User: How can a small helical binder cover an exposed patch of greasy and aromatic side chains while accommodating the charges around its rim? The target is a DNA-binding NtrC family response regulator from the Rhizobium/Agrobacterium group, possibly just one domain of it.

Target sequence: MQADEVETILVASSDALQRSMIAKYLRECGYSVIEATGFDDARIAIGHYEVDVVVSDTQMRDGTGFDLSTYIRSRHLDIEIILTQSLVKTAQVAGDLCEQGPLDQPYHPQRLVDEIKRLRAVR

Starting binder: MEEESEEREEEREKALEILKYLAEALFENGDDKELQKLFLKIFKKLKKKFKDDEELQEKIEFVYTLMKHRNKRLQKKKKQ

The predicted pose of the binder on its target:
């Protein structure tokens, strides 16, 4: 198995419905998913696990997704972060991640990087 | 008036619970067509009933969007 591909996603959200359903959906697609209930929880998880991608709400009870992005940068971590402003956008991001998948297909396109760049513009 | 407000708040909580339960059942039962039809029927009813509740509409739309992506993905795998 290739160790270089996206295999672990951290879902950071203070909304239990959003967090649990996104996690179930992404796990069904083959990803390892870590759930974080907020900024501090996400920060601690990043320190304990090898996270490839973070999908985070922009607003959380104890911090923002921007605070989390700053934390990731300040620690020089090789983690991509996707910030979402709405529940519908979060579902779309999850759909995109599952379309590309970790290792479900012999010819896995590298469209995830391009999609992350587009979503990082706070869309 | 306060009694009506509390009844409405309870209805909102039940609506979210029904959606969550149906979504979880769909995750456990793949592409069960009867569950998919029931989910769509319930989704449409809740969208109408709580038309003016912006927060609930957002949660309803989220669940629908996620299940729509899931159904699309499951249909692709069956064709393969």
């Amino acid at each position: 198995m290739q160790a270089d591909e996206v295999e672990t996603i951290l879902v950071a959200s203070s909304d239990a419905l959003q967090r649990s359903m996104i996690a179930k959906y992404l796990r069904e697609c083959g990803y390892s998913v870590i759930e974080a209930t907020g900024f501090d929880d996400a920060r601690i998880a990043i320190g304990h696990y090898e996270v490839d991608v973070v999908v985070s709400d922009t607003q959380m009870r104890d911090g923002t997704g921007f605070d989390l992005s700053t934390y990731i940068r300040s620690r020089h971590l090789d983690i991509e972060i996707i910030l979402t402003q709405s529940l519908v956008k979060t579902a779309q991001v999850a759909g995109d991640l599952c379309e590309q998948g970790p290792l479900d297909q012999p010819y896995h396109p590298q469209r995830l990087v391009d999609e992350i760049k587009r979503l990082r513009a706070v869309r | 008036m306060e009694e009506e407000s509390e009844e409405r708040e309870e209805e909102r909580e039940k609506a979210l619970e029904i959606l969550k339960y149906l979504a979880e059942a769909l995750f456990e039962n793949g592409d069960d067509k009867e569950l998919q039809k029931l989910f769509l029927k319930i989704f449409k009813k809740l969208k109408k009933k709580f038309k003016d509740d912006e927060e609930l509409q957002e949660k309803i739309e989220f669940v629908y969007t996620l299940m729509k992506h899931r159904n699309k993905r499951l249909q692709k795998k069956k064709k393969q």

Model: All structures and outcomes here are computed, not measured. The binder starts with helices 1 and 3 against the target. Its F62 lies among target L17, Q18, M21, I22, L87 and A91, while salt bridges reach target D15, K24, E28 and E99. Each mutant is compared with the baseline, the best design up to that point.

User: What happens with F27L and K77G in the binder?

Model: The modelled interface deteriorates sharply, and no reliable pose emerges. In the baseline, F27 on helix 1 rests against target K24, Y25 and E28, while K77 on helix 3 has no steady partner. Leucine offers less surface than the ring and glycine may loosen the helix, but their effects cannot be separated.

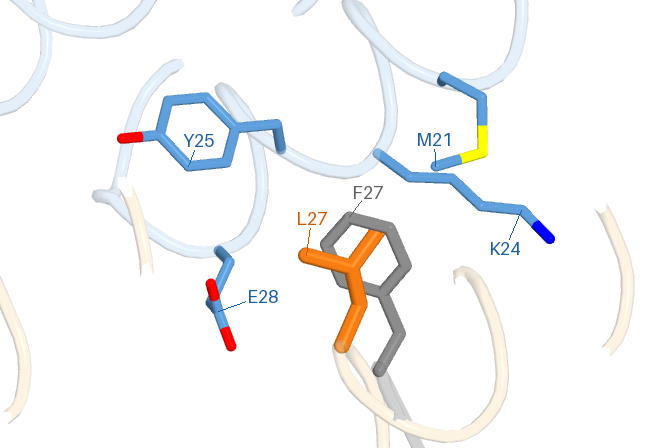
F27L is shown with target M21, K24, Y25 and E28, with the old side chain gray, the new one orange and the target's residues blue. In every panel, a dashed line is a polar contact in that particular model; some don't hold up in repeat predictions, and the text doesn't count them.

User: What about K20V with L66V?

Model: This mutant is a better predicted binder and becomes the baseline. On helix 1, position 20 moves from target L17 to M21. On helix 3, V66 keeps leucine's contacts with target M21, Y25 and A91 but lets go of I22. Elsewhere, binder R73 gains a hydrogen bond to the backbone of target C98, and the salt bridges of binder E24 and R73 disappear. Compact, uncharged side chains may suit this greasy patch, though neither substitution can be credited alone.

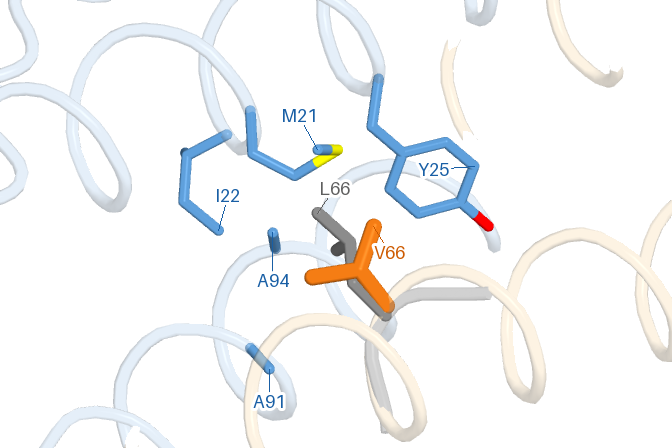
L66V is shown with target M21, I22, Y25, A91 and A94.

User: And I18K, on helix 1?

Model: It is predicted to be beneficial and is carried forward. Neither side chain touches the target steadily, and the only new contact is between binder E61 and target V88. The contacts leave the gain largely unexplained.

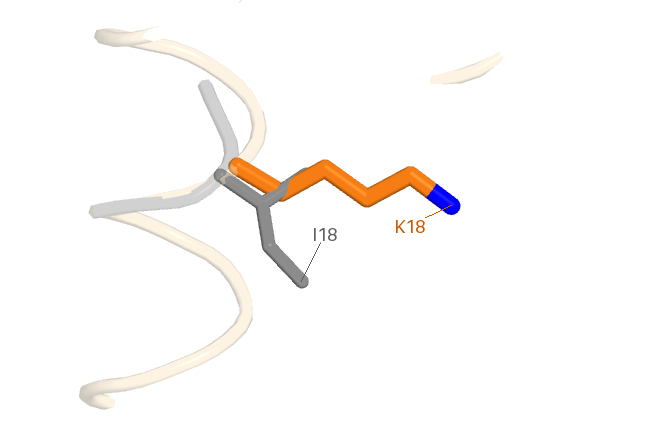
I18K is shown, with no target residue near enough to draw.

User: How do H69L and R73V fare together on helix 3?

Model: The modelled interface improves, making this the new baseline. H69 hydrogen-bonds to target Y25 and Q92 and packs against Y25 and G95; leucine gives up the bonds and lies on Y25, A91 and G95. Position 73 shifts from target C29 and C98 to Y25 and E28. Binder K76 now reaches target L103, and K77 bonds to the backbone of target E28, although binder T65 and V66 slip from A91. Nonpolar cover around the tyrosine may explain the pair's gain.

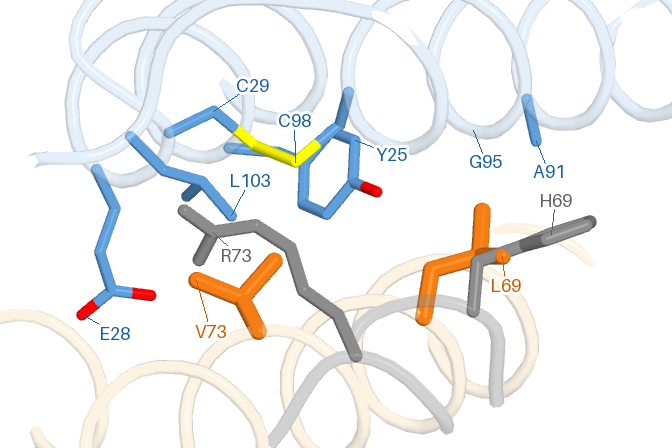
H69L and R73V are shown with target Y25, E28, C29, A91, G95, C98 and L103.

User: What do K77E and Q80M do?

Model: They yield a poorer predicted binder, so the baseline stands. Binder K77 loses its hydrogen bond to the backbone of target E28, and the terminal Q80 loses its bond to target Q105. Neither replacement finds a steady partner, and binder K76 leaves target L103. Glutamate and methionine side chains cannot donate those bonds, which probably loosens this end.

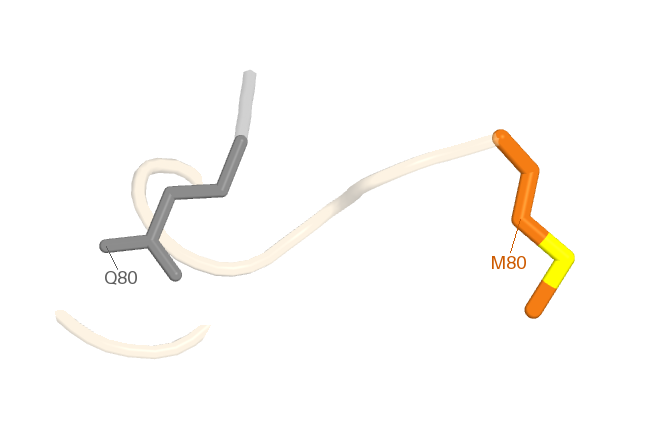
Q80M is shown with the old binder laid onto the new pose and no target residue near enough to draw.

User: Does L40I, on helix 2, matter?

Model: It is predicted to be neutral and is not kept. One hydrophobic side chain replaces its isomer, and neither has a steady target contact.

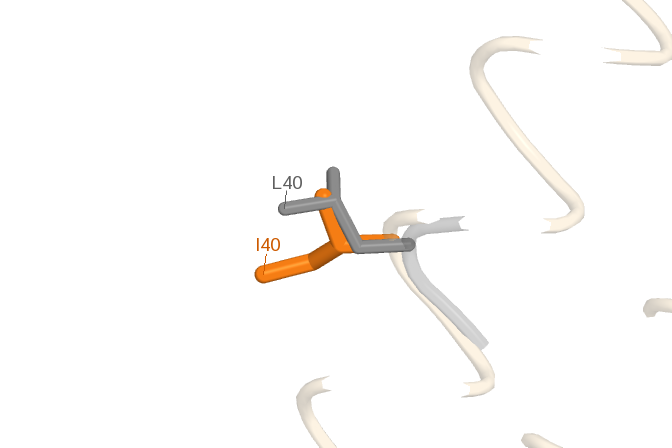
L40I is shown, with no target residue within drawing range.

User: What about E24D on helix 1?

Model: The modelled interface is about as good as before, and the baseline stays. Glutamate packs against target K24, whereas the shorter aspartate forms a salt bridge with it. An exposed ion pair competes with water, which may be why it adds so little.

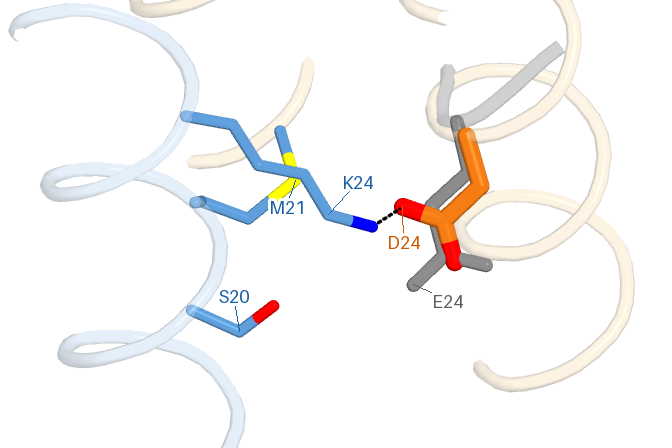
E24D is shown with target S20, M21 and K24.

User: And L40I combined with F43Y?

Model: The pair is predicted to be neutral, so neither is retained. Both positions lie on helix 2, without steady target contacts before or after, and tyrosine's added hydroxyl finds no partner there.

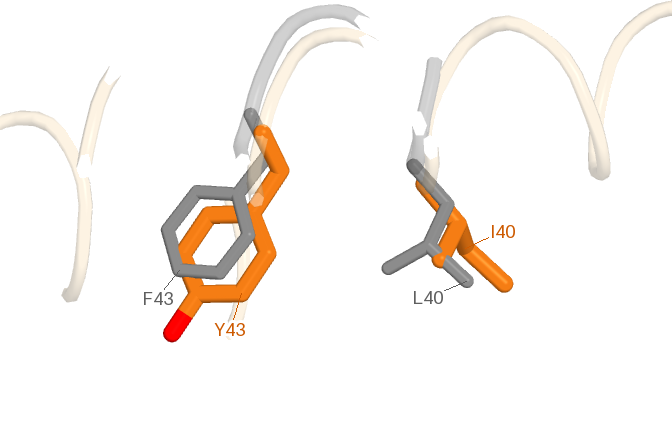
L40I and F43Y are shown, with no target residue close enough to include.

User: What if L40I accompanies V73R?

Model: This mutant is neither a better nor a poorer predicted binder, and the baseline holds. I40 again makes no steady contact. Arginine at 73 trades target Y25 and E28 for C29. Binder L69 loses its packing, while R70 picks up target Y25 and T65 regains A91. These shifts may offset one another, and they suggest that valine is not essential at 73.

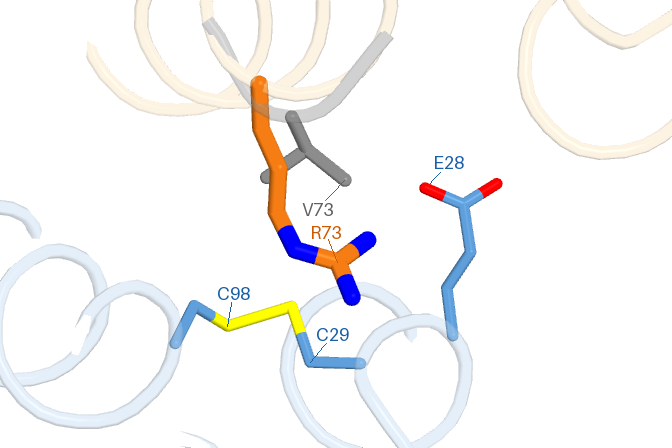
V73R is shown with target E28, C29 and C98, the old binder laid onto the new pose.

User: How does E10K fare?

Model: The prediction is essentially unchanged, and E10 stays. The substitution reverses a charge early in helix 1, where neither side chain engages the target.

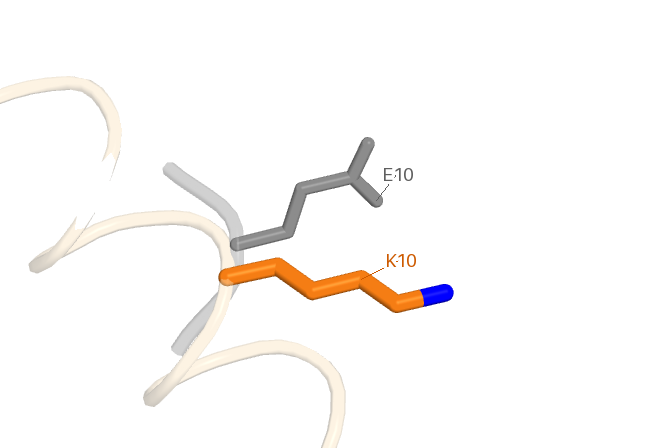
E10K is shown, with no target residue near enough to draw.

User: And K76R, on helix 3?

Model: It is predicted to be neutral and is left out. Both side chains lie against target L103, and the hydrogen bond moves from the backbone of target E99 to that of C98. Either long, basic residue seems able to do this job.

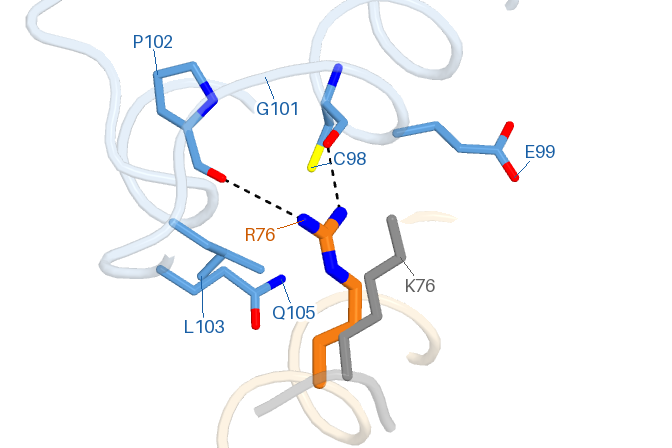
K76R is shown with target C98, E99, G101, P102, L103 and Q105.

User: What does V20F do?

Model: The modelled interface deteriorates, so valine stays. In this baseline, binder V20 touches target L17, and phenylalanine reaches both L17 and M21. However, binder K59 and F62 lose their hold on L17. Despite some new contacts elsewhere, the larger ring may crowd helix 3 away from that leucine.

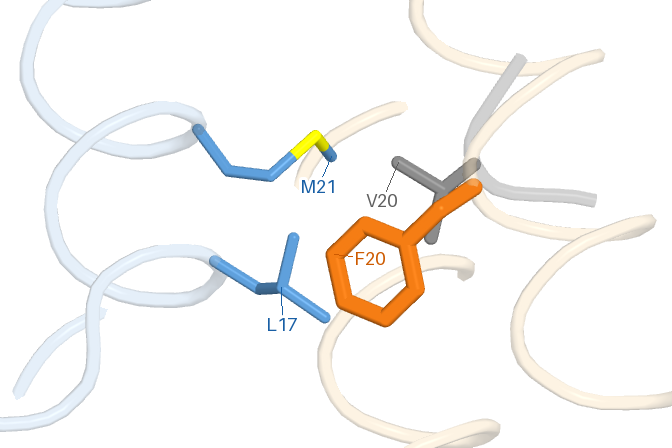
V20F is shown with target L17 and M21.

User: What about D32H?

Model: The modelled interface neither improves nor deteriorates, and the substitution is not adopted. It removes a negative charge from a binder loop that has no steady target contact with either residue.

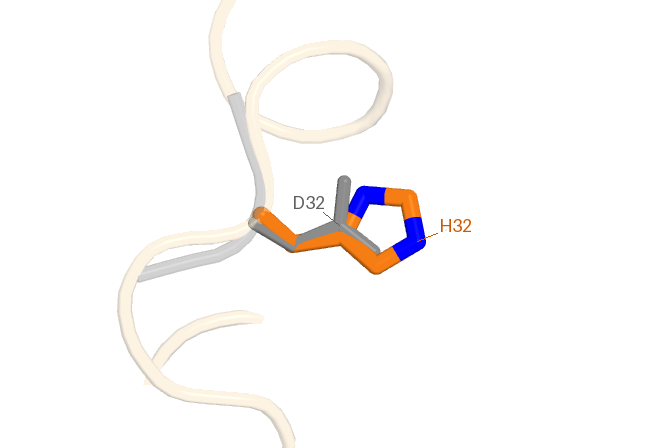
D32H is shown, with no target residue close enough to draw.

User: How do R70K and K77Q turn out?

Model: Together they are predicted to be deleterious, and the baseline is kept. Lysine at 70 preserves arginine's packing and salt bridge with target E28, but glutamine at 77 only grazes E28 and loses the backbone bond. Binder A23, E24 and V66 also lose contact with target M21, K24 and Y25, respectively. The missing bond is a plausible cause, though R70K may contribute.

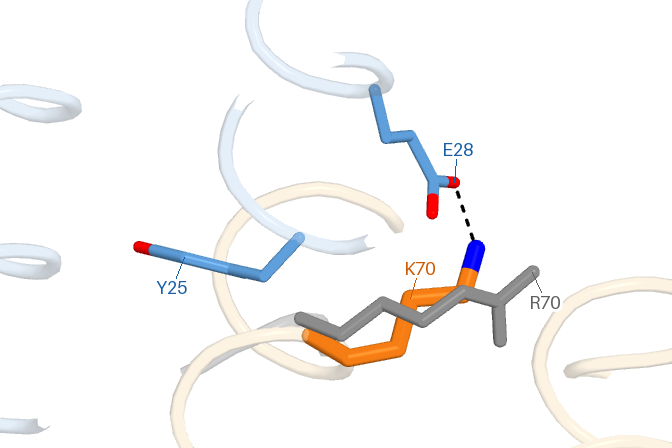
R70K is shown with target Y25 and E28.

User: And E2R with E24D?

Model: The combination is predicted to be neutral, leaving the baseline in place. Position 2, at the start of helix 1, has no steady target contact either way. Binder D24 again replaces packing on target K24 with a salt bridge, to little apparent effect.

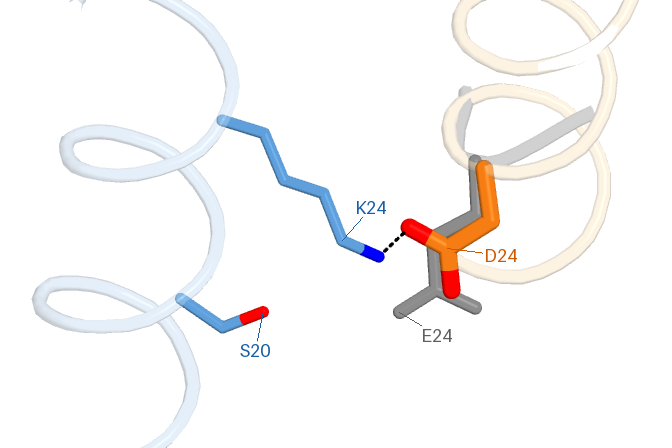
E24D is shown with target S20 and K24.

User: What comes of R70G with K77Y?

Model: This mutant is a far poorer predicted binder, with no dependable pose, and is set aside. In the baseline, both positions hold target E28, one through its carboxylate and the other through its backbone. Removing both positive charges probably releases that hold, and glycine may also weaken helix 3.

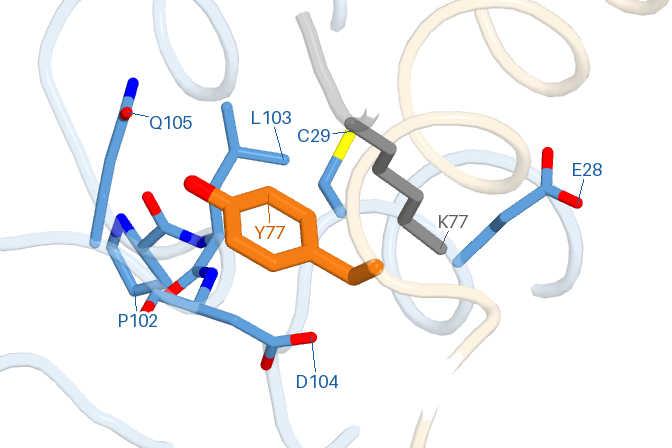
K77Y is shown with target E28, C29, P102, L103, D104 and Q105, the mutant laid onto the earlier design's pose.

User: What about T65Q and V66A?

Model: They are predicted to be strongly deleterious, leaving the pose uncertain, and are not kept. Baseline T65 only brushes target A91, while V66 packs against target M21 and Y25. Alanine may leave a gap that valine or leucine fills, or the longer glutamine may crowd A91.

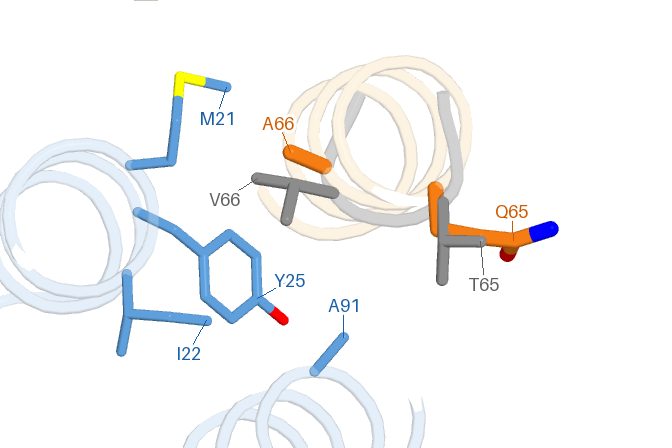
V66A and T65Q are shown with target M21, I22, Y25 and A91, the mutant laid onto the earlier design's pose.

User: And F27K with K77M?

Model: The modelled interface deteriorates greatly, so the baseline remains. Lysine at 27 gains a salt bridge with target E28 but abandons the ring's contacts with target K24 and Y25. Methionine at 77 hardly reaches E28 and loses the backbone bond, while binder V66 leaves Y25. The new ion pair seems poor compensation, though the blame cannot be divided.

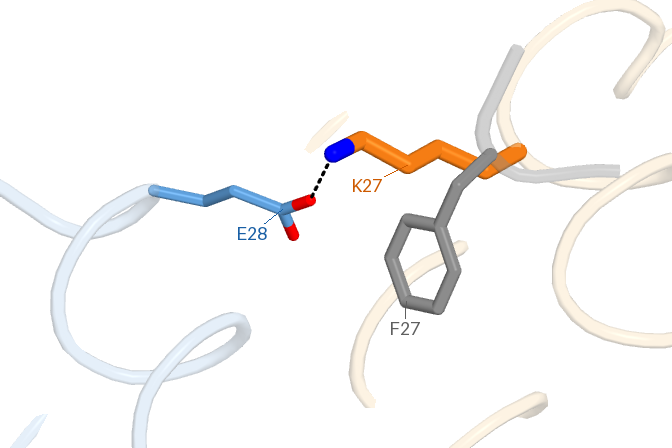
F27K is shown with target E28, the old binder laid onto the new pose.

User: Which design is best overall?

Model: The one carrying I18K, K20V, L66V, H69L and R73V. It is a far better predicted binder than the start, with a confidently modelled interface.

Its sequence: MEEESEEREEEREKALEKLVYLAEALFENGDDKELQKLFLKIFKKLKKKFKDDEELQEKIEFVYTVMKLRNKVLQKKKKQ

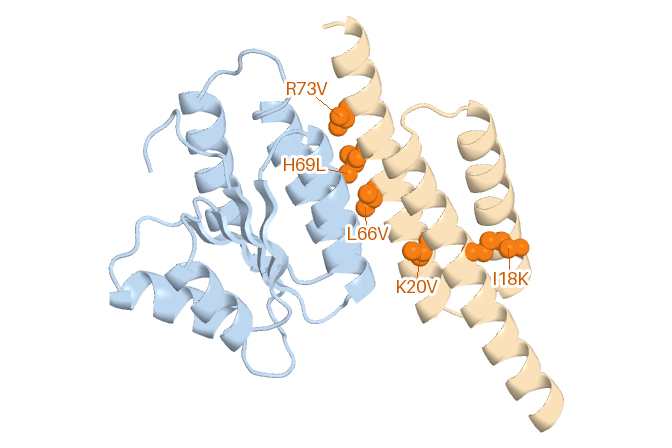
The whole final complex is shown with the target pale blue, the binder pale orange and the side chains that differ from the start as orange spheres.

User: What does this target want from a binder?

Model: The predictions favor nonpolar cover over target L17, M21, Y25 and A91. The binder supplies it with aromatic F27 and F62, compact valines at 20 and 66, and leucine at 69, although F62 is never varied and position 73 also accepts arginine. At the rim, they favor basic residues at binder 70 and 77 for target E28, lysine or arginine at 76 beside target L103, and a hydrogen-bonding residue at 80 for target Q105. Either acid serves at binder 24.

They disfavor a bulky ring at binder 20. They also caution against losing the ring at 27, shrinking 66 to alanine, putting glycine in helix 3 or replacing K77, though each of these warnings rests on paired substitutions.